Engineer: The target is a bacterial HIT domain-containing protein: MDHLWTPWRYAYVTDDRKSGRKGVPPELEAWPEDRGCVFCNLLAAADYGIAQGMPPEEADRAALIVHRAEHNYVCLNRYPYSSGHLMVVPHQHGSSFAALNSATAQELTALAQQAERALTESYRPHGINMGLNLGQAAGAGVAEHLHLHALPRWVGDTNFMTAVAETRILPETLEVTWARLREAFVKTSATE

The starting design is a 90-residue minibinder: QTQLERDLIELKRIYNQMLDGFNLVIDSKDLEALKRMKEIIEAAKARFLAVLARAAPEDRPIVEKVVKYLLSMANEMRGDIEERERRLRQ

Where do they meet?

Analyst: Mainly at a target loop carrying Tyr79 and Tyr81. The binder's first helix surrounds these rings with Asn16, Leu19, Asp20, Phe22 and Asn23, while its third helix meets target Tyr79 through Met73, Glu76, Met77 and Asp80. All structures and binding outcomes here are computed predictions, not measurements.

Engineer: Should I worry that Leu70→Tyr might wreck binding?

Analyst: No, it is predicted to enhance it. In the third helix, Leu70 has no steady target contact, whereas tyrosine grazes target Ile169. The pose shifts, and binder Leu8 also settles against Ile169, so the benefit may be partly indirect. This becomes the working design.

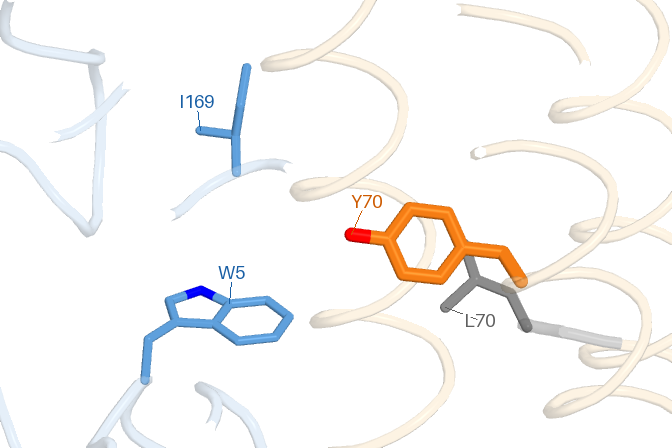
Leu70→Tyr near target Trp5 and Ile169, with the old side chain gray, the new one orange and target residues blue. In every panel, a dashed line is a polar contact in that particular model; the description keeps to bonds found in a majority of the models.

Engineer: Does Leu19→Tyr damage the interface?

Analyst: Yes, predicted binding suffers badly. Leu19, in the first helix, rests against target Tyr79 and Tyr81, and the candidate has no reliable pose. A bulkier, more polar ring probably cannot fit there. Leucine stays.

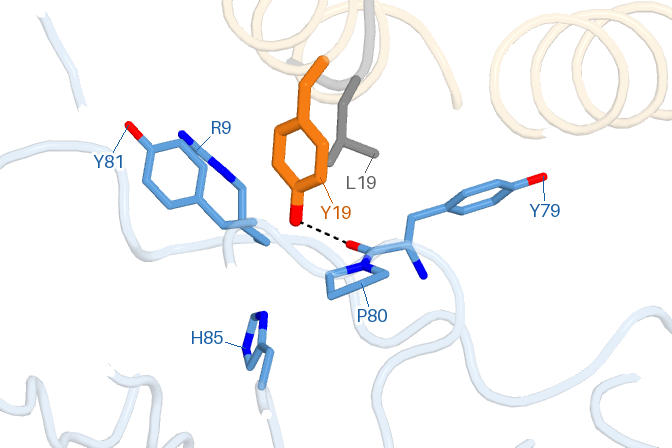
Leu19→Tyr with target Arg9, Tyr79, Pro80, Tyr81 and His85.

Engineer: Is Gln1→Met/Glu76→Gly a stronger binder than the working design, or a weaker one?

Analyst: A stronger one, as modelled, and both substitutions carry forward. Glycine gives up Glu76's salt bridge to target Arg78 and its packing on target Tyr79, but keeps the backbone hydrogen bond to that tyrosine. In the shifted pose, binder Arg13 meets target Phe160, which Met1 also brushes, where Gln1 had no lasting contact. Less bulk at 76 may let the helix seat better, though neither substitution is isolated.

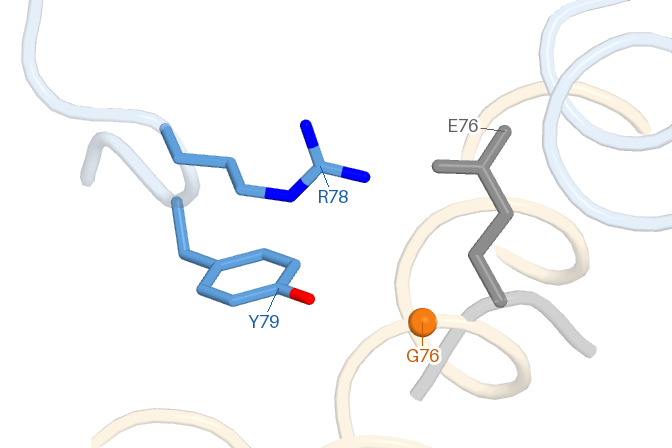
Glu76→Gly with target Arg78 and Tyr79.

Engineer: Is Glu83→Asp deleterious?

Analyst: No, it is predicted to be neutral. Late in the third helix, glutamate skims target Gly20, while aspartate skims both Ser19 and Gly20. The pose moves and binder Arg13 leaves target Phe160, suggesting that contact is dispensable. The working design is unchanged.

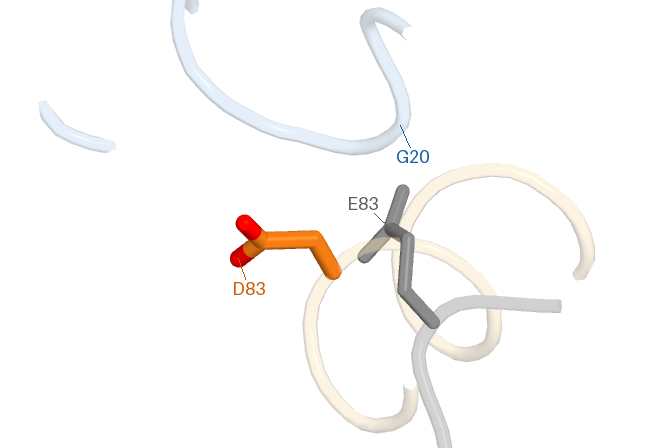
Glu83→Asp beside target Gly20.

Engineer: Does binding get worse or better with Gly76→Arg/Glu83→Ser?

Analyst: Worse, by prediction, so neither is kept. Arg76 retains the backbone hydrogen bond and lies against target Arg78 and Tyr79, but this brings two positive charges together, a plausible penalty. Ser83 grazes target Gly20 as glutamate did. The binder shifts, losing its Leu8 and Arg13 contacts.

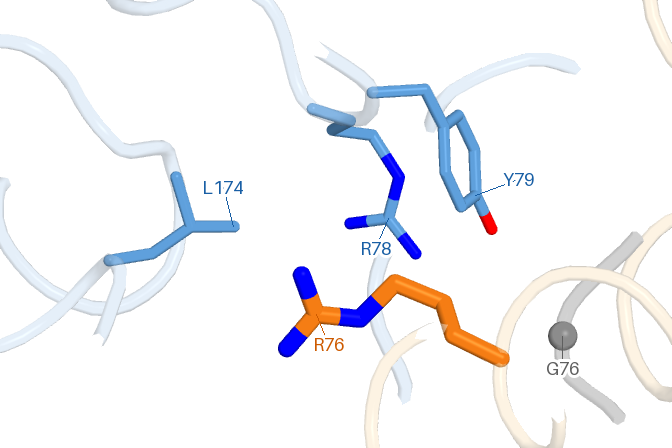
Gly76→Arg with target Arg78, Tyr79 and Leu174.

Engineer: I'm worried Lys12→Tyr/Met73→Gln might hurt binding. Should I be?

Analyst: Yes, binding is predicted to worsen. In the first helix, Lys12's hydrogen bond to the target Tyr81 backbone gives way to glancing contacts with target Tyr81 and Asp157. Gln73 still lies against target Tyr79 but is more polar than methionine. Either could be costly, and binder Met1 reaching target Met161 in the altered pose does not compensate. The candidate is dropped.

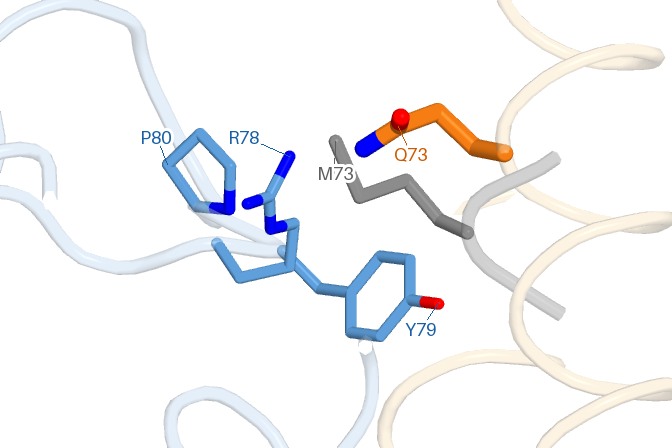
Met73→Gln with target Arg78, Tyr79 and Pro80.

Engineer: Would Arg13→Lys/Asn23→Thr/Tyr69→Thr damage the interface?

Analyst: Yes, computed binding suffers greatly, and none is kept. Lys13 loses arginine's contact with target Phe160. Thr23 meets target Thr6 instead of hydrogen bonding to target Tyr81. In the third helix, Thr69 keeps tyrosine's partners, target Pro171 and Thr173, and adds Glu172. The pose changes, separating binder Leu8 from target Ile169 and binder Met73 from target Tyr79. A looser hold on both target tyrosines may explain the loss.

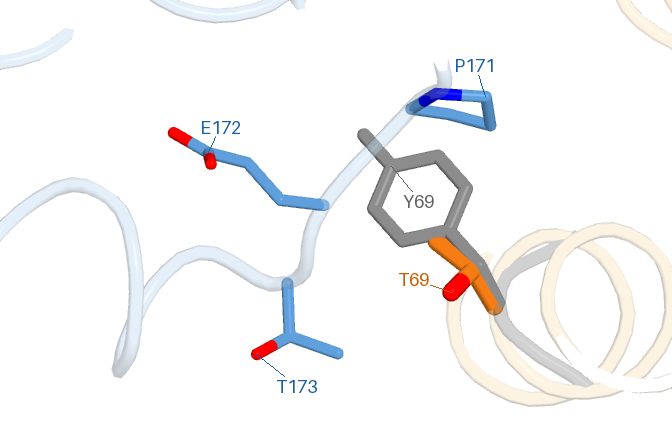
Tyr69→Thr with target Pro171, Glu172 and Thr173, the old binder laid onto the new pose.

Engineer: Which describes Ile26→Lys/Glu83→Asp/Arg84→Gln, stronger or weaker?

Analyst: Stronger in the predictions, making it the working design. Lys26, in a binder loop, brushes target Gly141, where isoleucine had no stable partner. With a shift in pose, Asp83 sits more fully against target Gly20, and binder Arg87 packs against target Lys22. Position 84 has no steady contact before or after. Since Glu83→Asp alone is neutral, the gain probably needs at least one of the other substitutions.

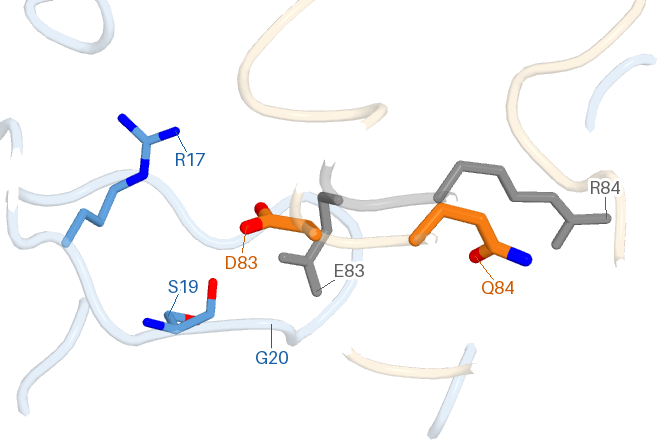
Glu83→Asp/Arg84→Gln with target Arg17, Ser19 and Gly20.

Engineer: Is Glu5→Pro/Asp80→Ile deleterious to binding?

Analyst: Yes, severely so by prediction, with no dependable pose, and it is set aside. Isoleucine cannot reproduce Asp80's side-chain hydrogen bonding to target Tyr79. Glu5 has no regular target partner, but proline could distort the first helix, so either may be responsible.

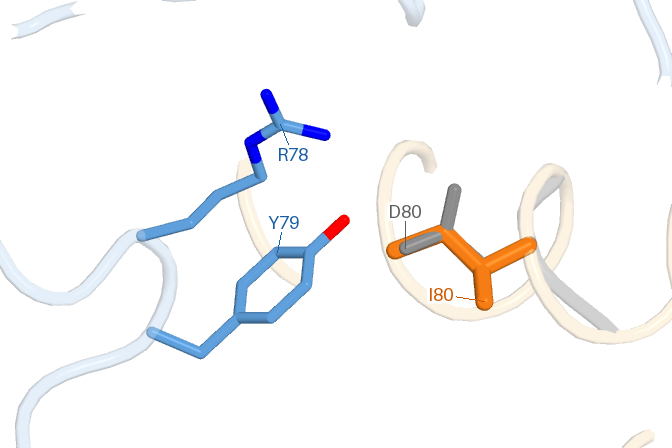
Asp80→Ile laid onto the earlier pose, with target Arg78 and Tyr79.

Engineer: Is binding worse or better with Lys68→Tyr/Tyr69→Leu/Met73→Glu?

Analyst: Far worse, as computed, and no convincing pose emerges. In the working design, which stands, Lys68 has no steady target contact, Tyr69 covers target Pro171 and Thr173, and Met73 nestles against target Tyr79 and Leu174. Burying a charge at 73 is a likely problem, though losing the ring at 69 may contribute.

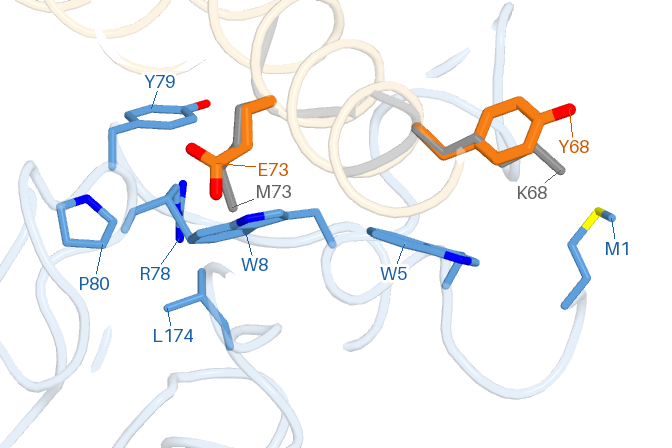
Lys68→Tyr/Met73→Glu laid onto the earlier pose, with target residues including Trp5, Tyr79 and Leu174.

Engineer: Should I be concerned about Leu8→Trp/Asp83→Leu?

Analyst: Yes, binding is expected to weaken. Position 8 in the first helix trades target Ile169 for Phe160 and Ala163, while Leu83 loses aspartate's contact with target Gly20. The pose shifts, and binder Tyr69 picks up target Glu172. The new packing apparently does not repay what is lost, so neither is adopted.

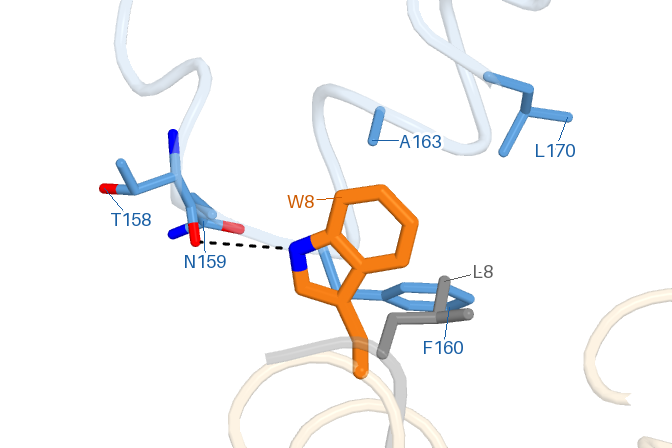
Leu8→Trp with target residues including Phe160, Ala163 and Leu170, the old binder laid onto the new pose.

Engineer: Does Ile9→Val harm the interface?

Analyst: No, predicted binding holds. This first-helix position exchanges target Met161 for Phe160, apparently one hydrophobic contact for a comparable one. The working design keeps isoleucine.

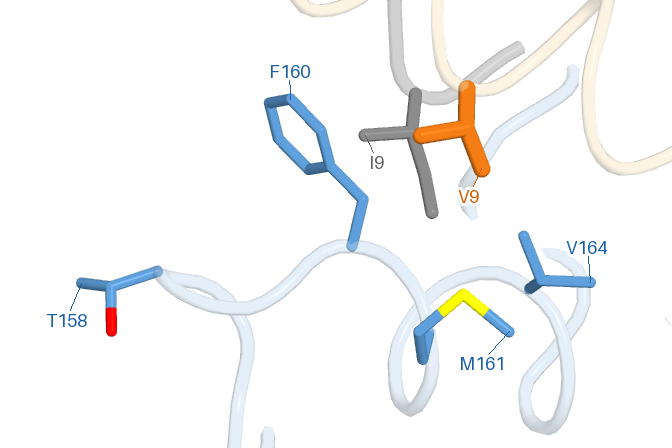
Ile9→Val with target Thr158, Phe160, Met161 and Val164.

Engineer: Does Tyr69→Ile/Met73→Asp/Gly76→Ile make a stronger or a weaker binder?

Analyst: A much weaker one, as modelled, without a trustworthy pose, so it goes no further. It removes the ring against target Pro171 and Thr173, puts a charge where methionine meets target Tyr79 and Leu174, and adds branched bulk where the binder backbone bonds to Tyr79. Any of these could hurt.

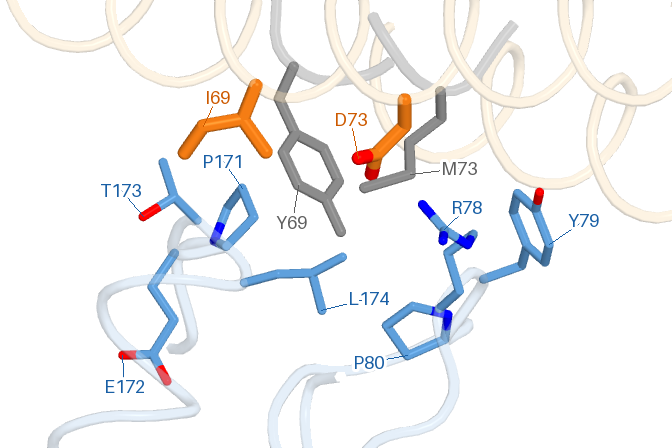
Tyr69→Ile/Met73→Asp with target residues including Tyr79, Pro171, Thr173 and Leu174.

Engineer: Is Tyr15→Ile/Asn16→Trp deleterious?

Analyst: Yes, the predicted loss is large. In the first helix, Ile15 forfeits tyrosine's hydrogen bond to the target Pro80 backbone. Trp16 keeps asparagine's packing against target Tyr81, bonds to its backbone, and reaches target Asp157 and Thr158. But the pose moves, binder Lys12 loses its own bond to that backbone, and binder Met73 leaves target Leu174. The original contacts seem worth more, and both old residues stay.

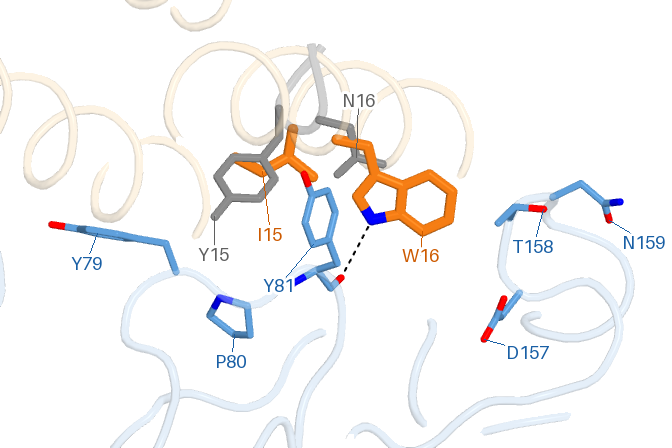
Tyr15→Ile/Asn16→Trp with target residues including Pro80, Tyr81, Asp157 and Thr158.

Engineer: Does Glu5→Trp/Gly76→Lys make binding worse or better?

Analyst: Much worse, the predictions say, with no credible pose, and it is discarded. Glu5 lacks a steady contact, whereas Gly76 bonds through its backbone to target Tyr79. Lysine, like arginine earlier, may bring unwelcome bulk and charge near target Arg78, although tryptophan's share is unknown.

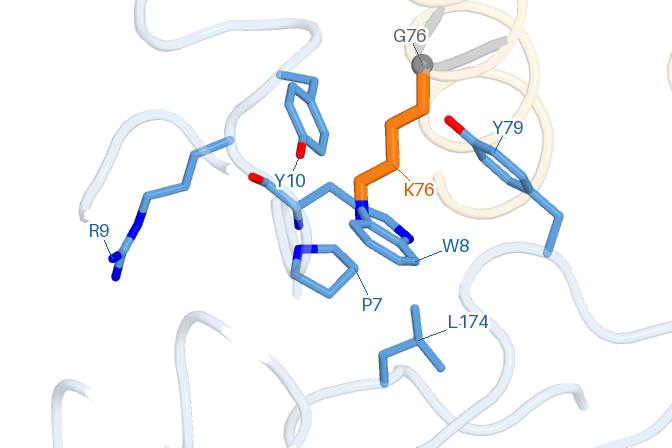
Gly76→Lys laid onto the earlier pose, with target residues including Trp8, Arg9, Tyr79 and Leu174.

Engineer: Should I worry about Lys68→Glu/Arg86→Lys?

Analyst: No, it seems to leave predicted binding alone. Both sit in the third helix. Position 68 makes no lasting target contact with either charge, and Lys86 loses only a faint touch on target Arg17. Neither is carried forward.

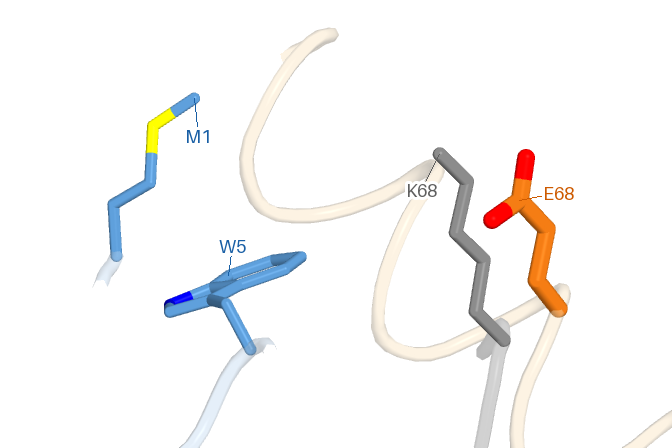
Lys68→Glu with target Met1 and Trp5.

Engineer: Which design comes out best overall?

Analyst: The one carrying Gln1→Met/Ile26→Lys/Leu70→Tyr/Glu76→Gly/Glu83→Asp/Arg84→Gln. It is predicted to bind far better than the start, with a confidently modelled interface: MTQLERDLIELKRIYNQMLDGFNLVKDSKDLEALKRMKEIIEAAKARFLAVLARAAPEDRPIVEKVVKYYLSMANGMRGDIEDQERRLRQ

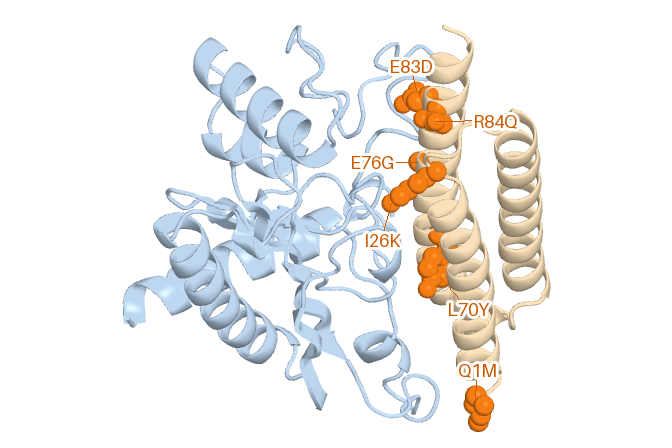
The final complex, with the target pale blue, the binder pale orange and side chains that differ from the start as orange spheres.

Engineer: What does this target want from a binder?

Analyst: The predictions favor a close fit around target Tyr79 and Tyr81. The binder supplies hydrophobic packing from Leu19, Phe22, Met73 and Met77, hydrogen bonds from polar Asp20, Asn23 and Asp80, and bonds to the loop's backbone from Lys12 and Tyr15. Glycine is favored at binder position 76, even at the cost of a salt bridge.

Around that core, the binder's aliphatic Leu8 and Ile9 meet target Ile169 and Met161, its Val66, Tyr69 and Tyr70 gather on target Pro171, and its Asp83 and Arg87 hold target Gly20. Binder positions 9 and 86 tolerate conservative substitutions, and 68 a charge reversal.

The clearest thing to avoid is tyrosine at 19. Judging from combined substitutions, the predictions also disfavor polar or acidic residues at 73, bulky or positive ones at 76, and giving up the hydrogen bonds to the target's tyrosine loop.